Scientist: The target is a cold-shock protein from Pseudomonas, and the sequence may be just one domain of it: MSDKIGRTGKVRDMDEVDKFGHIDVKYDKKLVYLPPEQAGDLEDGVEVVFDIEVVNGKPHAVNVKRK
The starting design is a 94-residue minibinder: PSLREIAMALIRQFLRLVELGRRLVKSPAIRRRINSLERTLYEGGYYDPYYEYEEEYEPWDVRVIYMLPRKVERLIEEGLRRQRRKKKGKKKNQ

Structure prediction before any mutation:
Amino acid sequence: MSDKIGRTGKVRDMDEVDKFGHIDVKYDKKLVYLPPEQAGDLEDGVEVVFDIEVVNGKPHAVNVKRK
Amino acid sequence: PSLREIAMALIRQFLRLVELGRRLVKSPAIRRRINSLERTLYEGGYYDPYYEYEEEYEPWDVRVIYMLPRKVERLIEEGLRRQRRKKKGKKKNQ
């Protein structure tokens, strides 16, 4: 199974206005970015299941769902 | 200005605000939140103090970086507001 599929982690640093944040796990030594298109109504501390897409060397969360 | 120039200006502003918050805000809870934001800057790969971040800033990098000074400003304001509401509080930890 790919190390980019079916990952889990907790949401952190969610911006209340623009709805971007991070997931408190690292891929390739960087925190996973949670883009606003994936965040919906997620709040800090929520456990999620997601996949990773590397965009210009940085990990982005895609297919994000509440655990 | 380029995305790199914008990002670096915002990072410098953010780091100055973090230092100011450490000096002005007594609340340990608010200080921890300020420190957590600084850690996000480094752990997210947005800035490396040993050499400049690589020239490839993307718009979503700038989106994250743009909000950091604003978030610290709000934390400083809340910290100072709490300090004004207290009559006589215990001394802050050293």
Every structure and every outcome here is a model's computed opinion of the interface; none of it has been measured at the bench. The first design carries two changes, E43M in helix 2 and E58Q in a loop. How does it fare?

Colleague: It scores far below the starting design, which stays the incumbent. In the incumbent, Glu43 forms a salt bridge with the target's Arg12, rests against the target's Lys26 and Leu31, and shares a backbone-to-backbone hydrogen bond with Leu31. Glu58 hydrogen-bonds to the target's Asn56. With both changes in place, the model no longer settles on a binding pose. Methionine has no charge to offer Arg12, which probably hurts, but the two changes came together and can't be separated here.

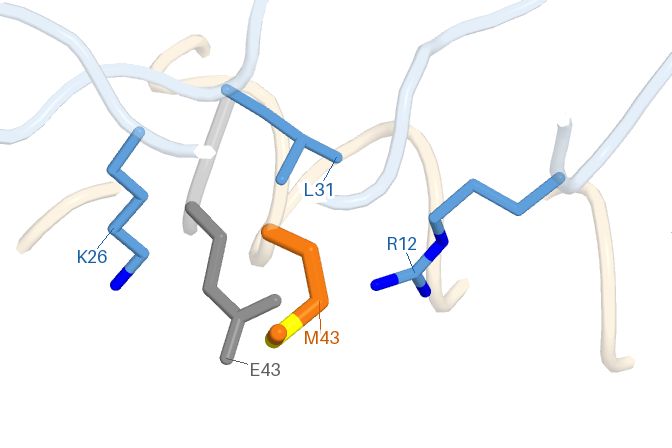
E43M, with the old side chain in gray, the new one in orange, and the target's Arg12, Lys26 and Leu31 in blue. Throughout, dashed lines are the polar contacts of just the one model drawn; the text counts only contacts that most of the models share.

Scientist: Next is K91S, near the tail end of the binder, where a lysine becomes a small polar serine.

Colleague: Predicted binding is essentially unchanged, so the incumbent stays. Lys91 has no steady contact with the target, and neither does Ser91. A backbone hydrogen bond from the binder's Ser36 to the target's Arg12 appears, without moving the ranking. The likely reason for the flat result is that position 91 lies outside the interface.

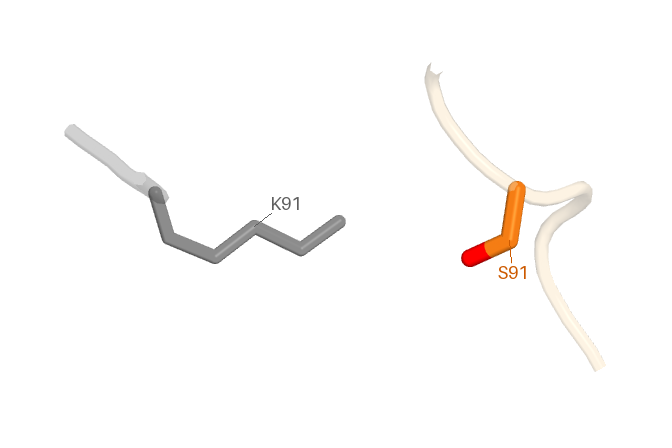
K91S, with the old binder laid onto the new pose; no target residue is close enough to be drawn.

Scientist: Then E78K, which reverses a charge in helix 3.

Colleague: This one is predicted to bind much more weakly, and the incumbent holds. Glu78 has no steady contact with the target, yet with lysine there the model loses confidence in the pose altogether. The contacts don't explain that.

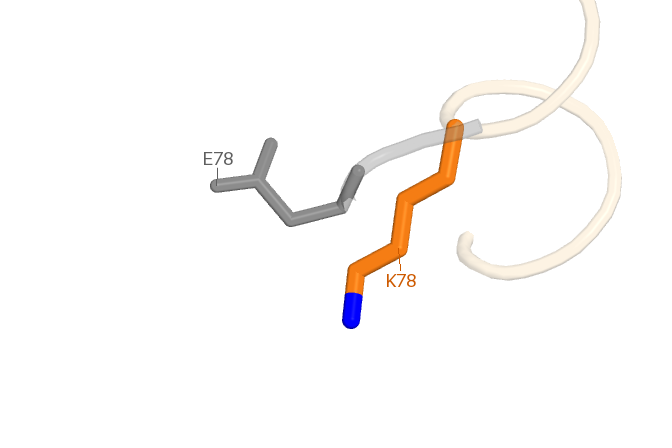
E78K, with the variant laid onto the earlier design's pose; no target residue is close enough to be drawn.

Scientist: What about V64S together with R70L, both in helix 3?

Colleague: The pair is predicted to impair binding severely, so neither change is kept. Val64 packs against two target aromatics, Phe20 and Tyr33, while Arg70 has no steady contact. No reliable pose survives the changes. Serine is smaller and more polar than valine, so it probably suits those rings less well, though R70L may share the blame.

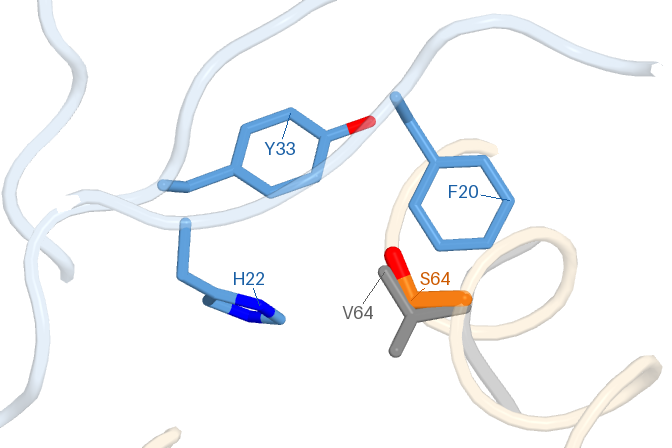
V64S, shown with the target's Phe20, His22 and Tyr33.

Scientist: Position 64 comes up again, now as V64L, alongside E58L in the loop.

Colleague: Again the score falls far below the incumbent's, and the incumbent stands. Val64 gives up its place against Phe20 and Tyr33, Glu58 its hydrogen bond to Asn56, and the model finds no dependable arrangement to replace them. Leucine is greasy like valine but bulkier, and at 58 it can't replace the glutamate's polar contact. Either could be the cause.

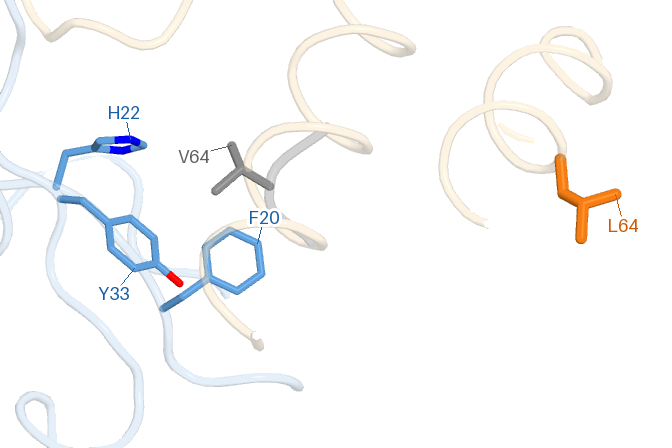
V64L, with the variant laid onto the earlier design's pose, and the target's Phe20, His22 and Tyr33.

Scientist: The next design has W60Y and P69V, both in helix 3.

Colleague: It scores far above the incumbent and replaces it, so both changes carry forward. Trp60 packs on the target's Tyr33, Lys58 and His60; the smaller Tyr60 keeps only His60. Residue 69 has no steady contact either way. Elsewhere, the binder's Leu68 now packs on Phe20 and its Arg70 forms a salt bridge with the target's Asp18, though Val64 loses Phe20. Those new contacts may account for the gain, but not for which change brought it.

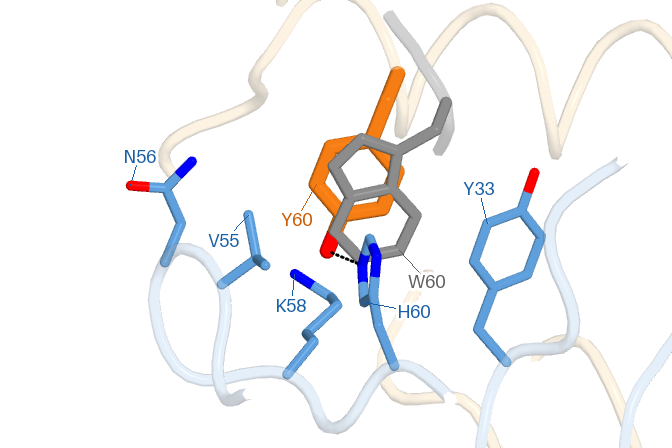
W60Y, shown with the target's Tyr33, Val55, Asn56, Lys58 and His60.

Scientist: On that new incumbent, how does Y46Q with E58Q do? Both are loop positions.

Colleague: Much weaker predicted binding, and the incumbent is untouched. Tyr46 hydrogen-bonds to the target's His22 and packs on His22 and Lys58, while Glu58 packs on Asn56. With glutamine at both positions, the pose is no longer trustworthy. Glutamine is polar but has no aromatic ring, a plausible weakness at 46, though this pair can't prove it.

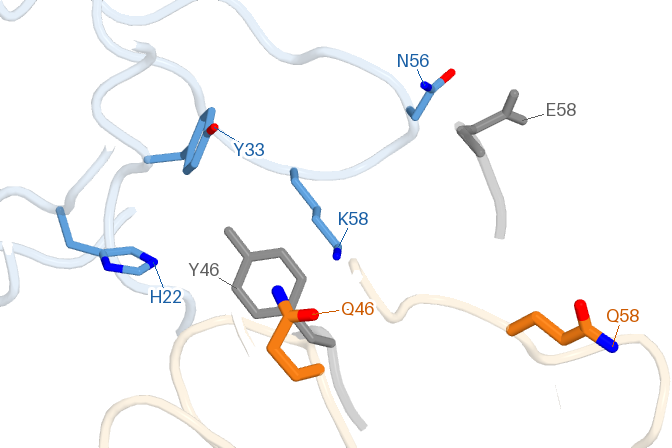
Y46Q and E58Q, shown with the target's His22, Tyr33, Asn56 and Lys58.

Scientist: Now V64Y by itself.

Colleague: It is predicted to bind far more weakly than the incumbent, which remains. Here the pose does hold, and Tyr64 still packs on the target's Tyr33, as Val64 does. The losses are elsewhere: Thr40 comes away from Leu31, and the salt bridge between the binder's Arg74 and the target's Asp18 disappears. Perhaps the larger side chain pushes its neighbors out of place.

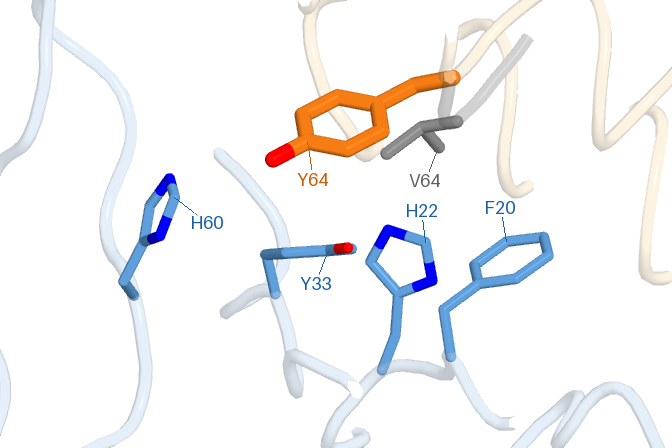
V64Y, shown with the target's Phe20, His22, Tyr33 and His60.

Scientist: And E43K combined with K71R?

Colleague: The score drops a long way, and the incumbent stays. Lys43 keeps the packing on Lys26 and Leu31 and the backbone pairing with Leu31, but the salt bridge with Arg12 is gone. Arg71 actually gains, adding a salt bridge with the target's Asp15 to its hydrogen bonding with the target's backbone. So the contacts point toward position 43, where a positive charge now faces Arg12 and Lys26, though the pairing leaves that an inference.

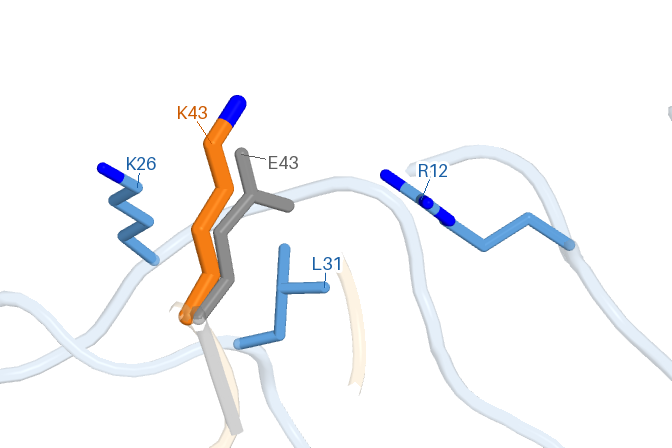
E43K, shown with the target's Arg12, Lys26 and Leu31.

Scientist: V64W is next, on its own.

Colleague: Predicted binding is far weaker, so valine stays at 64. Val64 packs on the target's Tyr33; with tryptophan in its place, no pose earns the model's confidence. Sheer size is the likeliest problem, as tryptophan is much bulkier than valine.

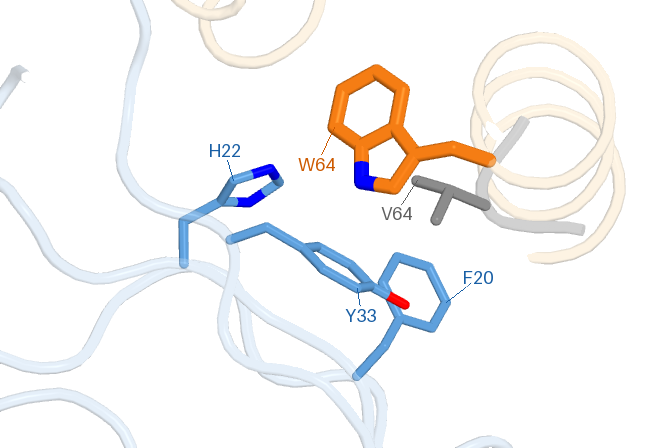
V64W, shown with the target's Phe20, His22 and Tyr33.

Scientist: How about E58K, a charge reversal in the loop?

Colleague: It scores below the incumbent, a plain loss though not among the steepest, and isn't adopted. Both Glu58 and Lys58 of the binder pack on the target's Asn56, so the listed contacts give no reason for the drop.

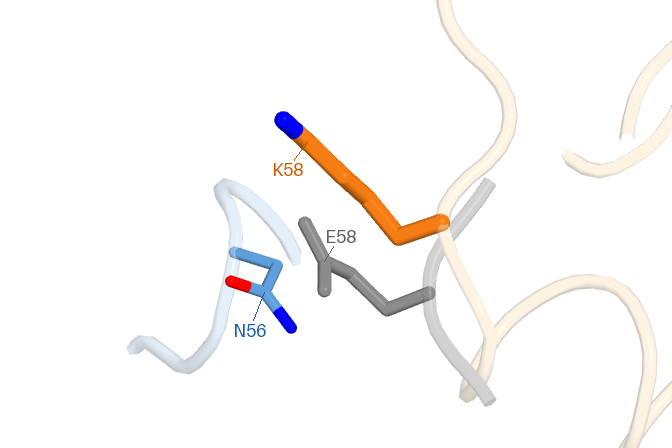
E58K, shown with the target's Asn56.

Scientist: Y46Q returns, this time alone.

Colleague: It is predicted to impair binding badly, and the incumbent keeps its tyrosine. The hydrogen bond to His22 and the packing on His22 and Lys58 have no confident replacement. With no second change to share the blame, the loss belongs to position 46, probably because glutamine lacks the aromatic ring.

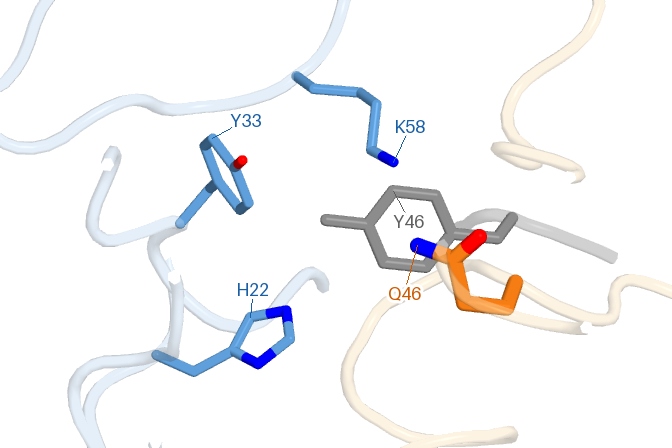
Y46Q, shown with the target's His22, Tyr33 and Lys58.

Scientist: Then K71I in helix 3, a charged side chain for a greasy one.

Colleague: Far weaker predicted binding, and the incumbent stands. Lys71's side chain hydrogen-bonds to the backbone of the target's Met14 and packs on Asp15. Isoleucine can neither make that hydrogen bond nor offer a positive charge near the acid, which likely explains why the pose falls apart.

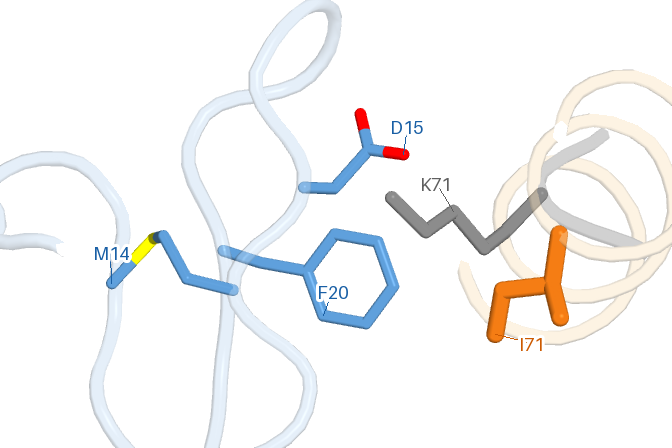
K71I, with the variant laid onto the earlier design's pose, and the target's Met14, Asp15 and Phe20.

Scientist: What becomes of G45N with R74E?

Colleague: It ranks below the incumbent, so neither change is kept. Asn45 does more than Gly45, packing on the target's Lys30 and making a backbone hydrogen bond to Lys58. Arg74, however, has salt bridges with Asp15 and Asp18, and Glu74 has no steady contact. An acid facing those acids is a reasonable suspect, but the changes weren't separated.

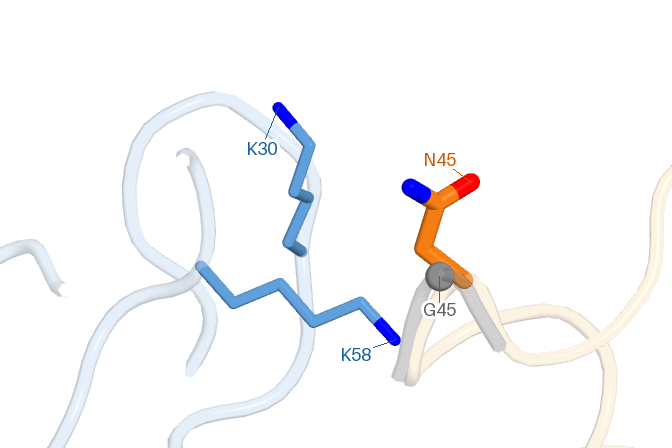
G45N, shown with the target's Lys30 and Lys58.

Scientist: D61H, in helix 3?

Colleague: This design scores above the incumbent and takes over, with His61 carried forward alongside Tyr60 and Val69. Asp61 has a salt bridge with the target's Lys58; His61 gives that up and still packs on Lys58. Elsewhere, Arg39 gains a salt bridge with the target's Asp24, while Glu43 loses its own with Arg12. With contacts both won and lost, the cause of the improvement isn't clear.

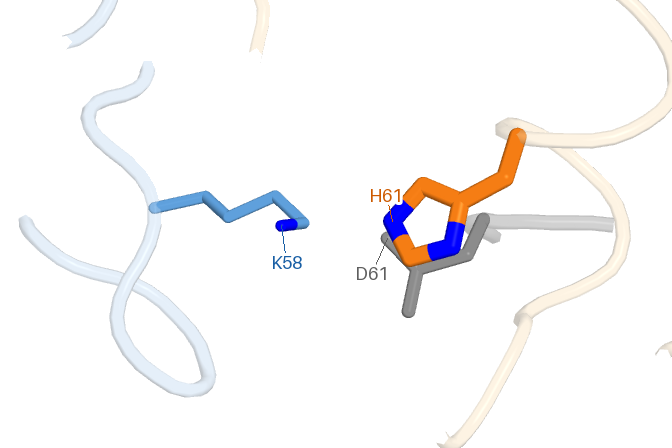
D61H, shown with the target's Lys58.

Scientist: On top of that, G44D with V64Y?

Colleague: Predicted binding is much weaker, and the incumbent remains. Val64 now packs on Phe20, His22 and Tyr33, and Gly44 only grazes the target. Neither new residue is placed with confidence. Tyrosine also fails at 64 alone, so it is a likely contributor; the part played by Asp44 is unknown.

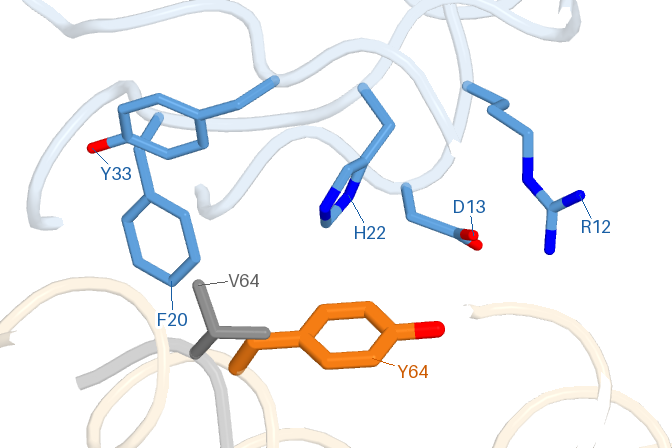
V64Y, shown with the target's Arg12, Asp13, Phe20, His22 and Tyr33.

Scientist: And L68M, a swap of one greasy side chain for another?

Colleague: It lands level with the incumbent and isn't carried forward. Met68 packs on Phe20, where Leu68 has no steady contact. Meanwhile Glu43 regains its salt bridge with Arg12, and Arg39 loses the one with Asp24. These trades seem to cancel out.

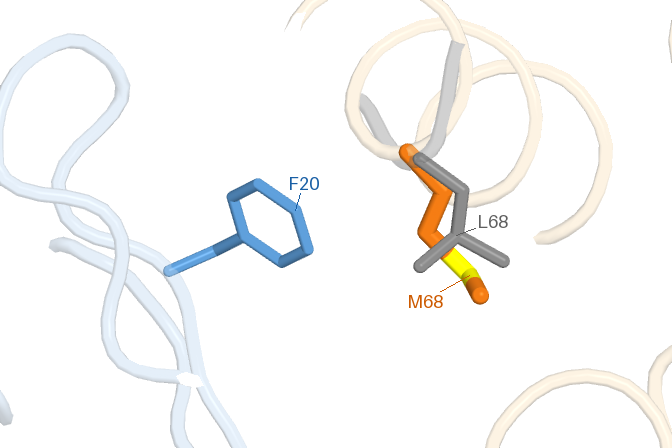
L68M, with the old binder laid onto the new pose, and the target's Phe20.

Scientist: So which design ends up best, and what does it teach about this target?

Colleague: The best is the starting design plus W60Y, P69V and D61H, and it scores far above the start: PSLREIAMALIRQFLRLVELGRRLVKSPAIRRRINSLERTLYEGGYYDPYYEYEEEYEPYHVRVIYMLVRKVERLIEEGLRRQRRKKKGKKKNQ

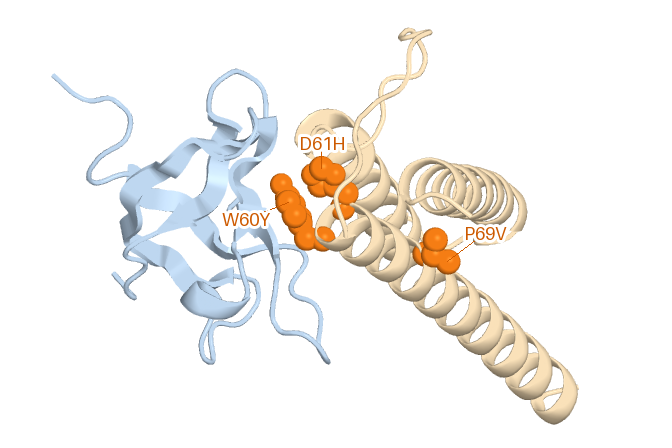
The whole final complex, with the target in pale blue, the binder in pale orange, and the side chains that differ from the start as orange spheres.

As for what the predictions favor, position 64 wants valine, nestled among Phe20, His22 and Tyr33. Tyrosine and tryptophan each fail there alone, while serine and leucine fail only in company. Position 46 wants tyrosine against His22. Position 43 favors glutamate near Arg12 and Lys26; methionine and lysine both do badly, each alongside another change.

Facing the target's acidic stretch, Asp13 to Asp18, the binder does best with basic side chains. Lys71 matters, since isoleucine fails there alone, and Arg74 probably does too. Tyrosine at 60 and histidine at 61 both suit the area around Lys58 and His60, though Tyr60 arrived with Val69. Glutamate is the safer choice at 58. Avoid bulk at 64, lost aromaticity at 46, and lysine at 78, even though the contacts don't say why that last one hurts.